# Fitting an antibody to the helices of a PIN toxin

The surface covered by this antibody was mostly helical. It took in a short loop bearing an arginine, a helix that mixed acidic and nonpolar side chains, and flanking patches of aromatic and basic residues. It belonged to a bacterial PIN family protein, the toxin component of a toxin-antitoxin system.

Target sequence: MKIFTDTNVLVSAFTARGLCADLLEVILADHQLITGEIVLTELERVLTKKLNVPQNKVSKTLLFLRKYQIEPIPDKPSDVKVRDEDDRCVLESALRAKADILVTGDKDLLVIANNVPQLKIISPRGFWELLKE

The binder was an antibody Fv, made of the variable domains of a heavy chain (HC) and a light chain (LC).

Starting design: VH: QVQLVQSGAEVKKPGASVKVSCKGSGYTSEILRLHWVRQAPGQRLEWIGEINLFIDFAKYNQKFKGRVTLTVDISASTAYMELSSLRSEDTAVYYCARPAVTIDYGGDIWGQGTLVTVSS VL: DVVMTQSPLSLPVTPGEPASISCRSSQSLVDSDGDNLLNWYLQKPGQSPQLLIYGASNRASGVPDRFSGSGSGTDFTLKISRVEAEDVGVYYCMQRLHDPLTFGQGTKVEIK

This is the structural model for those sequences.
């Protein structure tokens, strides 16, 4: 499956032990990792400025992620109503990438999942439960 | 099947250094973190540190800070633990491991262990 | 450091009987996702540790259903419903939420 990951999932996967780290390993092993330029931009900012990860380490991380499908920043955000403008761009990126699943912890995206029938929008826990089936 | 294969046993004198290798097979590109753990004779397991294989970043148990260096050669699928200024109490079996996390992805993977003996 | 305390430290058992091992942590092991980051391992003589239980209550792949884990927060239990001869060895709990990662003292299970 083509799995689109957002910034919060990637940050958690790289900086902590737990569910998101495990899910990233499963995605890399058995699925296709996809993300977007808007996600990579935010990831770089969070890692460098909020978490003080050395720039050479952040650059290696971004170089690794660019081996996968990275959707360009969309010209227009999604028409789907989401409270945060950046979330609309993440959603549009996942749709244009033709992702099967958008894995996100963002409640604003999760609450509108039923309004986007062409894309399965689920939490990290929801994705884990799907893989167990 | 992912396996972790460690270098052979070593005998060292106090003050020397040892470098233990841990070569992954199979899914080494899918291992996000690799841990190092030791067990002295008759003692509990003791965590040495971990290395994040994607960003080449290591965390250390402060007990070993200044004496331990964790590195990875991604092209060789091999991780290394170097312990310097060896003491007799460093005599132990040293393991590399990918411990299971919230999800049992492929199960827990441990190397076979490397006996390091420090004696005068 | 988070202290992990196991009880008992030695557990002689009769084959076919149940066994129970307690593990207590000095701090909560619940992460921000609500998961308990507590594992149980069996180390058989001369072998590497092998995972039995992850996330306090989930059996690892290939582990017989006679093994079960329970508990949350700071109190955890490993149970073996019917001990078999192959279950002998030292059982460790390990917490993986707090740095440094820490193990319990071990519980030696042996046939009496």
């Amino acid at each position: 499956m083509k799995i689109f990951t957002d910034t919060n999932v990637l940050v958690s996967a790289f900086t902590a032990r737990g569910l998101c780290a495990d899910l990233l390993e499963v995605i890399l092993a058995d699925h296709q990792l996809i993300t977007g330029e808007i996600v990579l931009t935010e990831l770089e900012r969070v890692l460098t400025k909020k978490l003080n990860v050395p720039q050479n380490k952040v650059s290696k991380t971004l170089l690794f992620l660019r081996k996968y499908q990275i959707e360009p920043i969309p010209d227009k955000p999604s028409d789907v109503k989401v409270r945060d403008e950046d979330d609309r761009c993440v959603l549009e990126s996942a749709l244009r990438a033709k992702a099967d699943i958008l894995v996100t912890g963002d409640k604003d995206l999760l609450v509108i999942a039923n309004n986007v029938p062409q894309l399965k929008i689920i939490s990290p826990r929801g994705f884990w439960e799907l893989l167990k089936e | 099947q992912v396996q972790l294969v460690q270098s052979g046993a070593e005998v060292k004198k106090p003050g020397a250094s040892v470098k233990v290798s841990c070569k992954g097979s199979g899914y080494t590109s899918e291992i996000l973190r690799l841990h190092w753990v030791r067990q002295a004779p008759g003692q509990r397991l003791e965590w040495i540190g971990e290395i994040n294989l994607f960003i080449d970043f290591a965390k250390y148990n402060q007990k070993f800070k200044g004496r331990v260096t964790l590195t990875v050669d991604i092209s060789a699928s091999t991780a290394y633990m170097e312990l310097s200024s060896l003491r007799s109490e460093d005599t132990a079996v040293y393991y590399c491991a990918r411990p299971a996390v919230t999800i049992d992805y492929g199960g827990d993977i441990w190397g076979q262990g490397t006996l390091v003996t420090v004696s005068s | 450091d988070v202290v992990m305390t196991q009880s008992p430290l030695s557990l002689p058992v009769t084959p076919g009987e149940p066994a129970s091992i307690s593990c207590r942590s000095s701090q909560s092991l619940v992460d921000s996702d609500g998961d308990n980051l507590l594992n149980w391992y069996l180390q058989k003589p001369g072998q590497s540790p092998q995972l039995l239980i992850y996330g306090a209550s989930n059996r690892a792949s290939g582990v017989p259903d006679r093994f079960s884990g329970s508990g949350s927060g700071t109190d955890f239990t490993l149970k073996i419903s019917r001990v078999e001869a192959e279950d002998v060895g030292v059982y460790y709990c390990m917490q993986r939420l707090h740095d440094p990662l820490t193990f319990g003292q071990g519980t030696k299970v042996e046939i009496k």

Binder residues carry an HC or LC label, and unlabelled residues belong to the target. Numbering runs sequentially along each chain. At each step, a script mutated the reference, meaning the best design so far. Every structure and outcome here came from computational prediction, and none was measured.

## Step 1: HC I103 to G and HC Y105 to P

Changing I to G at position 103 and Y to P at position 105 of the HC was predicted to be neutral. In CDR-H3, the isoleucine had rested on the target's D22, L23 and W128, and the tyrosine on E25, V26 and A29. Glycine only grazed the target and proline made no lasting contact, while LC D33 picked up L19. The contacts did not explain why so much lost packing cost so little. The starting design remained the reference.

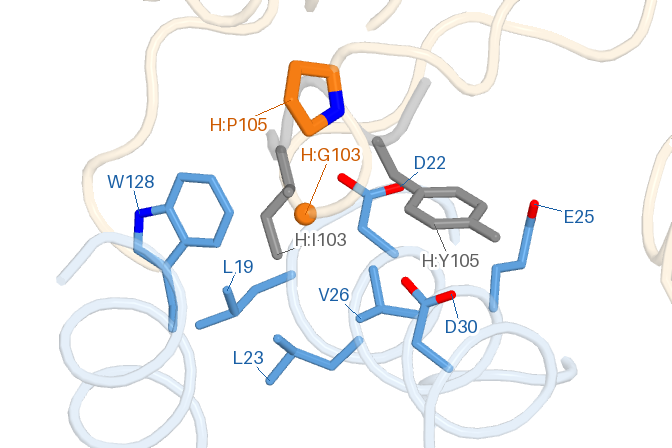
HC I to G at position 103 and Y to P at position 105, with old side chains in gray, new ones in orange, and target residues including D22, V26 and W128 in blue. In every panel, a dashed line is a polar contact in that particular model; a bond that most other predictions lack is treated as absent in the text.

## Step 2: HC E30 to H

E to H at position 30 of the HC also gave a neutral prediction and was not kept. This CDR-H1 glutamate had only brushed the target's E25, whereas histidine lay against L28 and A29. HC Y105 gained a hydrogen bond to D30, but HC N52 and HC F54 lost contacts with F14, so gains and losses may have cancelled.

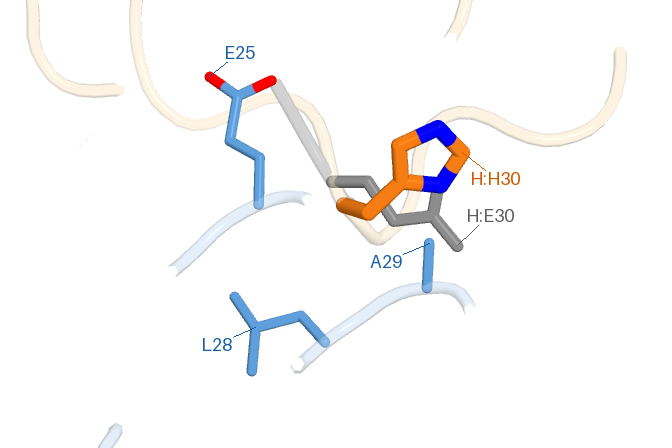
HC E to H at position 30, beside target E25, L28 and A29.

## Step 3: HC E30 to W

The mutation E to W at position 30 of the HC was predicted to be beneficial, and it entered the reference. Where glutamate had skimmed the like-charged E25, tryptophan spread across E25, L28 and A29. HC Y27 added a hydrogen bond to the L28 backbone, and HC Y105 one to D30. Covering more of this helix, without the F14 losses seen with histidine, plausibly helped.

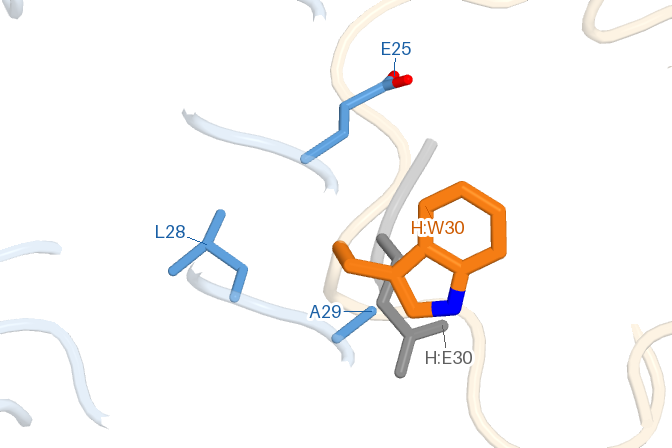
HC E to W at position 30, with target E25, L28 and A29.

## Step 4: HC F54 to P and LC D33 to Q

Together, HC F to P at position 54 and LC D to Q at position 33 were predicted to be beneficial, and both were carried forward. The CDR-H2 phenylalanine had touched F14, L28 and F64 and made a backbone hydrogen bond to T61. Proline retained only F64, and three hydrogen bonds disappeared elsewhere. In CDR-L1, glutamine formed a backbone hydrogen bond to R125, which aspartate had hardly reached. A net loss of contacts offered little explanation, and neither mutation could be credited alone.

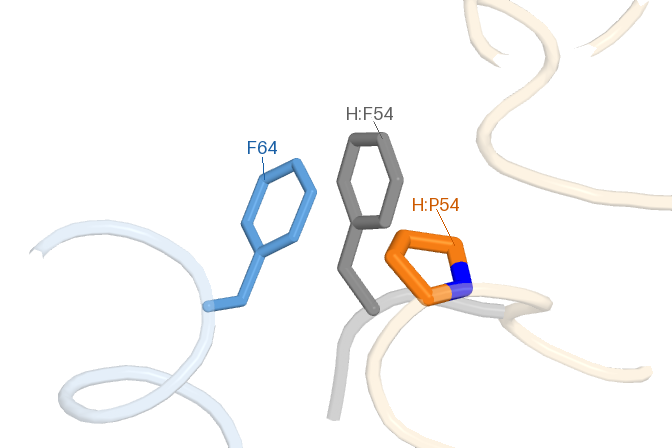
HC F to P at position 54 near target F64, with the old binder overlaid on the new pose.

## Step 5: HC K59 to S and LC L37 to Y

Pairing HC K to S at position 59 with LC L to Y at position 37 was predicted to be deleterious, so the reference stood. Serine removed a positive charge from beside the target's R17, ordinarily a relief. Tyrosine only skirted G18 and L19, much as leucine had skirted R17 and G18. However, LC L101 lost its packing against R17, which may have outweighed new contacts at F14 and L23.

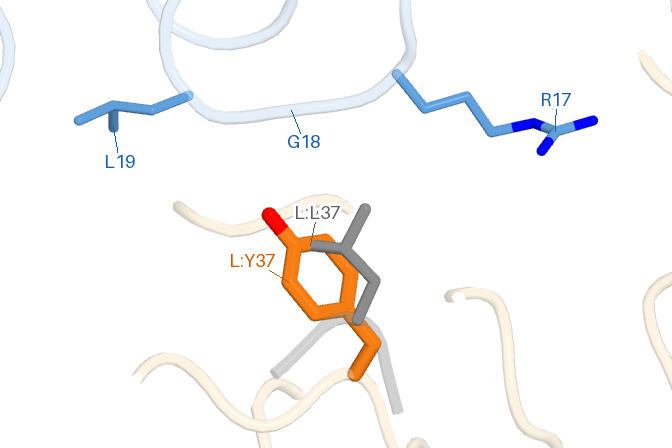
LC L to Y at position 37, alongside target R17, G18 and L19.

## Step 6: HC R33 to H

The prediction for R to H at position 33 of the HC was neutral. Arginine had reached from CDR-H1 to hydrogen bond with the backbone of A13 and A16, while histidine made only glancing contact with E25. New packing by HC T102 on L19 and HC I103 on L23 may have compensated. Arginine stayed in the reference.

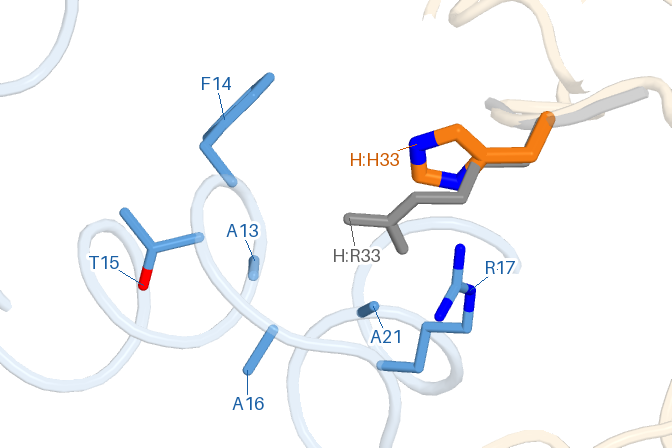
HC R to H at position 33, with target A13, F14, A16 and R17.

## Step 7: LC D35 to N and LC N58 to G

Two LC mutations, D to N at position 35 and N to G at position 58, were predicted to be deleterious and were dropped. The first reduced a salt bridge with R125 to a hydrogen bond, and the second lay at a CDR-L2 site with no stable target contact before or after. Losing the charge pair seemed the likelier cause, although glycine could also have loosened its loop. Hydrogen bonds regained by the HC did not make up the difference.

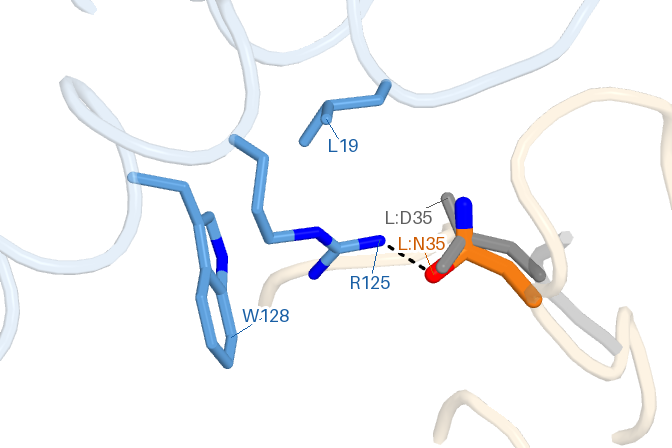
LC D to N at position 35, near target L19, R125 and W128.

## Step 8: HC I103 to V

Shortening I to V at position 103 of the HC was predicted to be neutral, leaving the reference unchanged. Isoleucine had by now settled against V26, and valine instead met D22, L23 and W128. As in step 1, this site seemed to tolerate a smaller side chain.

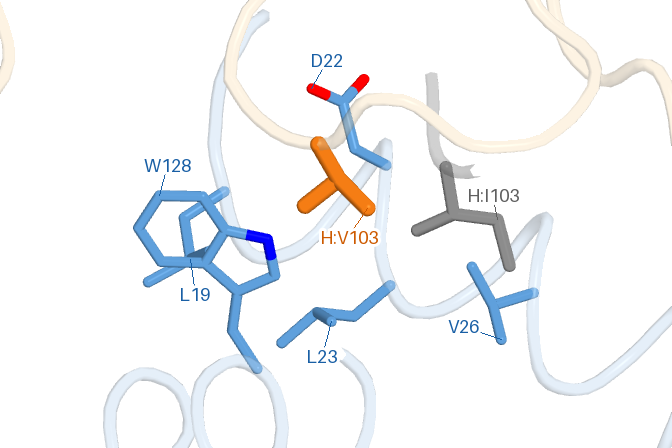
HC I to V at position 103 among target D22, L23, V26 and W128, with the old binder overlaid on the new pose.

## Step 9: HC I55 to V and HC R98 to A

A deleterious prediction followed I to V at position 55 and R to A at position 98, both in the HC, and neither was kept. Isoleucine had nestled against F14, K57 and K60, whereas valine contacted K60 and T61. Alanine abolished the arginine's salt bridge to E25. Leaving that acid without its partner probably hurt, but the altered packing could have contributed too.

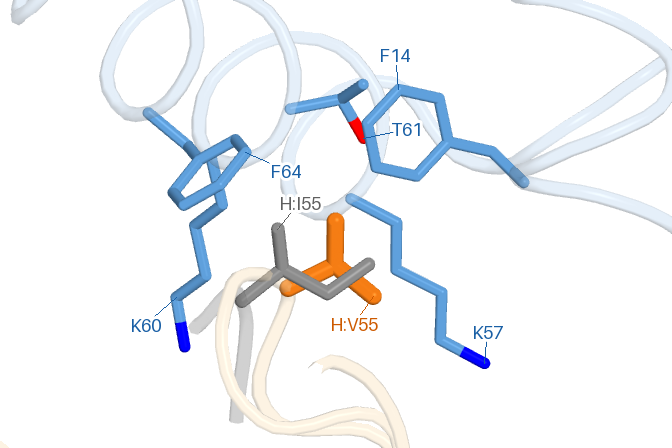
HC I to V at position 55, with target F14, K57, K60 and T61.

## Step 10: LC R96 to L

R to L at position 96 of the LC was predicted to be strongly beneficial, giving a new reference. The CDR-L3 arginine had formed a salt bridge with D22. Leucine gave that up and made a backbone hydrogen bond to R17, while HC T102 gained packing on L19 and HC I103 a backbone hydrogen bond to D22. Perhaps a long, positive side chain so near R17 had hindered the fit of both CDR3 loops, costing more than its salt bridge returned.

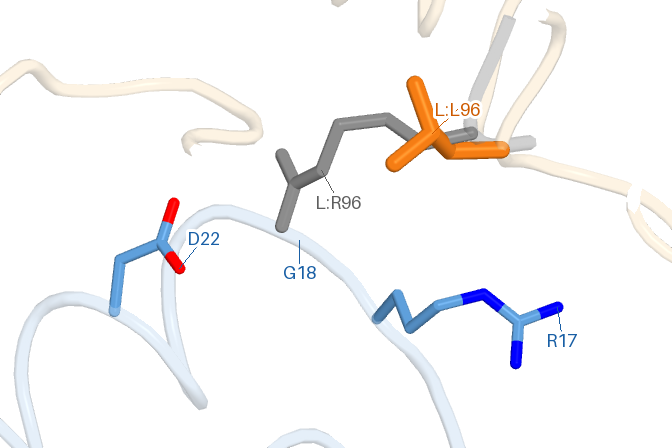
LC R to L at position 96, beside target R17, G18 and D22.

## Step 11: LC Q33 to W

Going from Q to W at position 33 of the LC was computed to be neutral. Glutamine now sat only loosely by L19, C20 and R125. Tryptophan packed against S12, C20 and P124 and hydrogen bonded to S12, yet these extra contacts brought no evident advantage, and glutamine stayed.

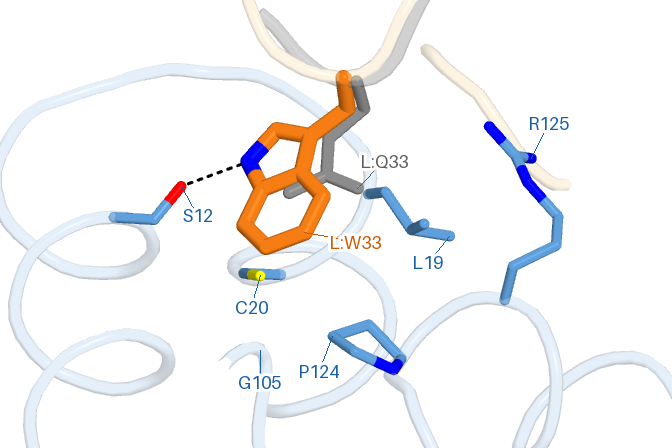
LC Q to W at position 33, with target S12, C20, P124 and R125.

## Step 12: HC F57 to L

The HC mutation F to L at position 57 was predicted to be deleterious and was discarded. Both side chains leaned on the target's K57, but with leucine, HC I55 lost its own contact with that lysine and HC D56 lost a backbone hydrogen bond to K60. The aromatic ring may have helped seat CDR-H2 against this helix.

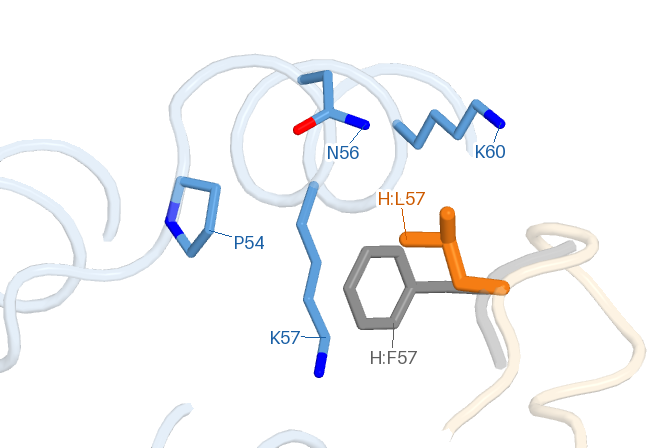
HC F to L at position 57, near target N56, K57 and K60.

## Step 13: HC W30 to N and HC R33 to G

Combining W to N at position 30 with R to G at position 33 in the HC was predicted to be neutral, and the reference held. Asparagine kept only L28 of the tryptophan's packing partners but added a hydrogen bond to the E25 backbone. Glycine lost the arginine's contacts with A13, A16 and R17. In this setting, a smaller residue that still engaged the helix could apparently stand in for tryptophan.

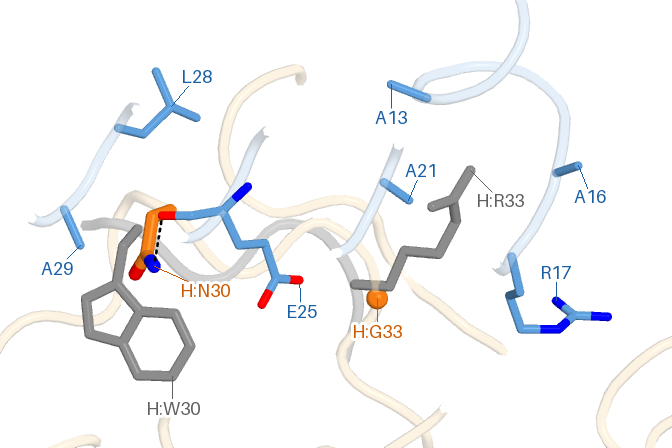
HC W to N at position 30 and R to G at position 33, with target A13, A16, R17, E25 and L28.

## Step 14: LC L97 to W

L to W at position 97 of the LC was predicted to be neutral and was not adopted. Leucine had scarcely reached R17, and tryptophan rested on A16. An alanine may have offered too little surface for the large ring to matter.

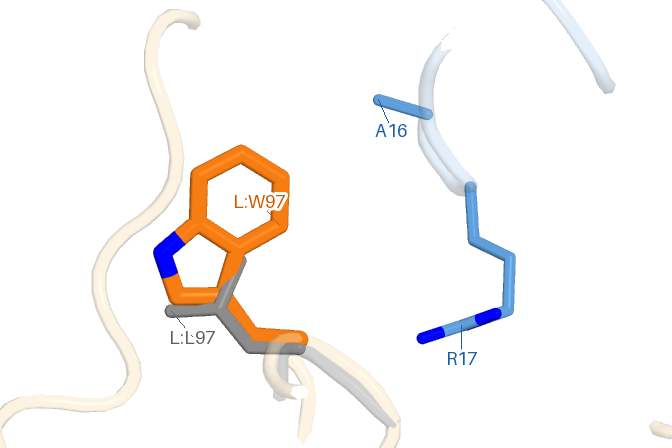
LC L to W at position 97, next to target A16 and R17.

## The resulting design

Best sequence of the series: VH: QVQLVQSGAEVKKPGASVKVSCKGSGYTSWILRLHWVRQAPGQRLEWIGEINLPIDFAKYNQKFKGRVTLTVDISASTAYMELSSLRSEDTAVYYCARPAVTIDYGGDIWGQGTLVTVSS VL: DVVMTQSPLSLPVTPGEPASISCRSSQSLVDSQGDNLLNWYLQKPGQSPQLLIYGASNRASGVPDRFSGSGSGTDFTLKISRVEAEDVGVYYCMQLLHDPLTFGQGTKVEIK

This design carried HC W30, HC P54, LC Q33 and LC L96. Relative to the start, the four mutations together were predicted to be strongly beneficial, and the interface was modelled with confidence.

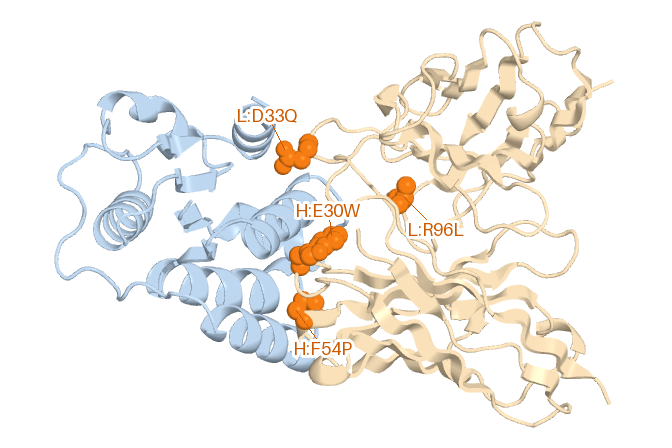
The whole final complex, with the target in pale blue, the binder in pale orange, and side chains that differ from the start as orange spheres.

## What this target wants from a binder

The predictions favored opposite charges at particular sites: LC D35 facing R125 and HC R98 facing E25, although each was removed only alongside another mutation. The target's R17 was held by HC E50 and LC D99, two acids that were never varied, and by packing from LC L101. At nearby LC position 96, uncharged leucine was strongly preferred to arginine.

On the helices, the models favored an aromatic ring at HC position 57 and a residue at HC position 30 that engaged both E25 and L28, as tryptophan did. HC P54 and HC I55 supplied nonpolar cover around F64. HC positions 33, 103 and 105 tolerated substitution despite their contacts, and tryptophan at LC position 33 or 97 added no clear benefit.

The predictions argued against arginine at LC position 96, leucine at HC position 57, and combinations that stripped the charged partners from E25 or R125 or loosened the packing around R17.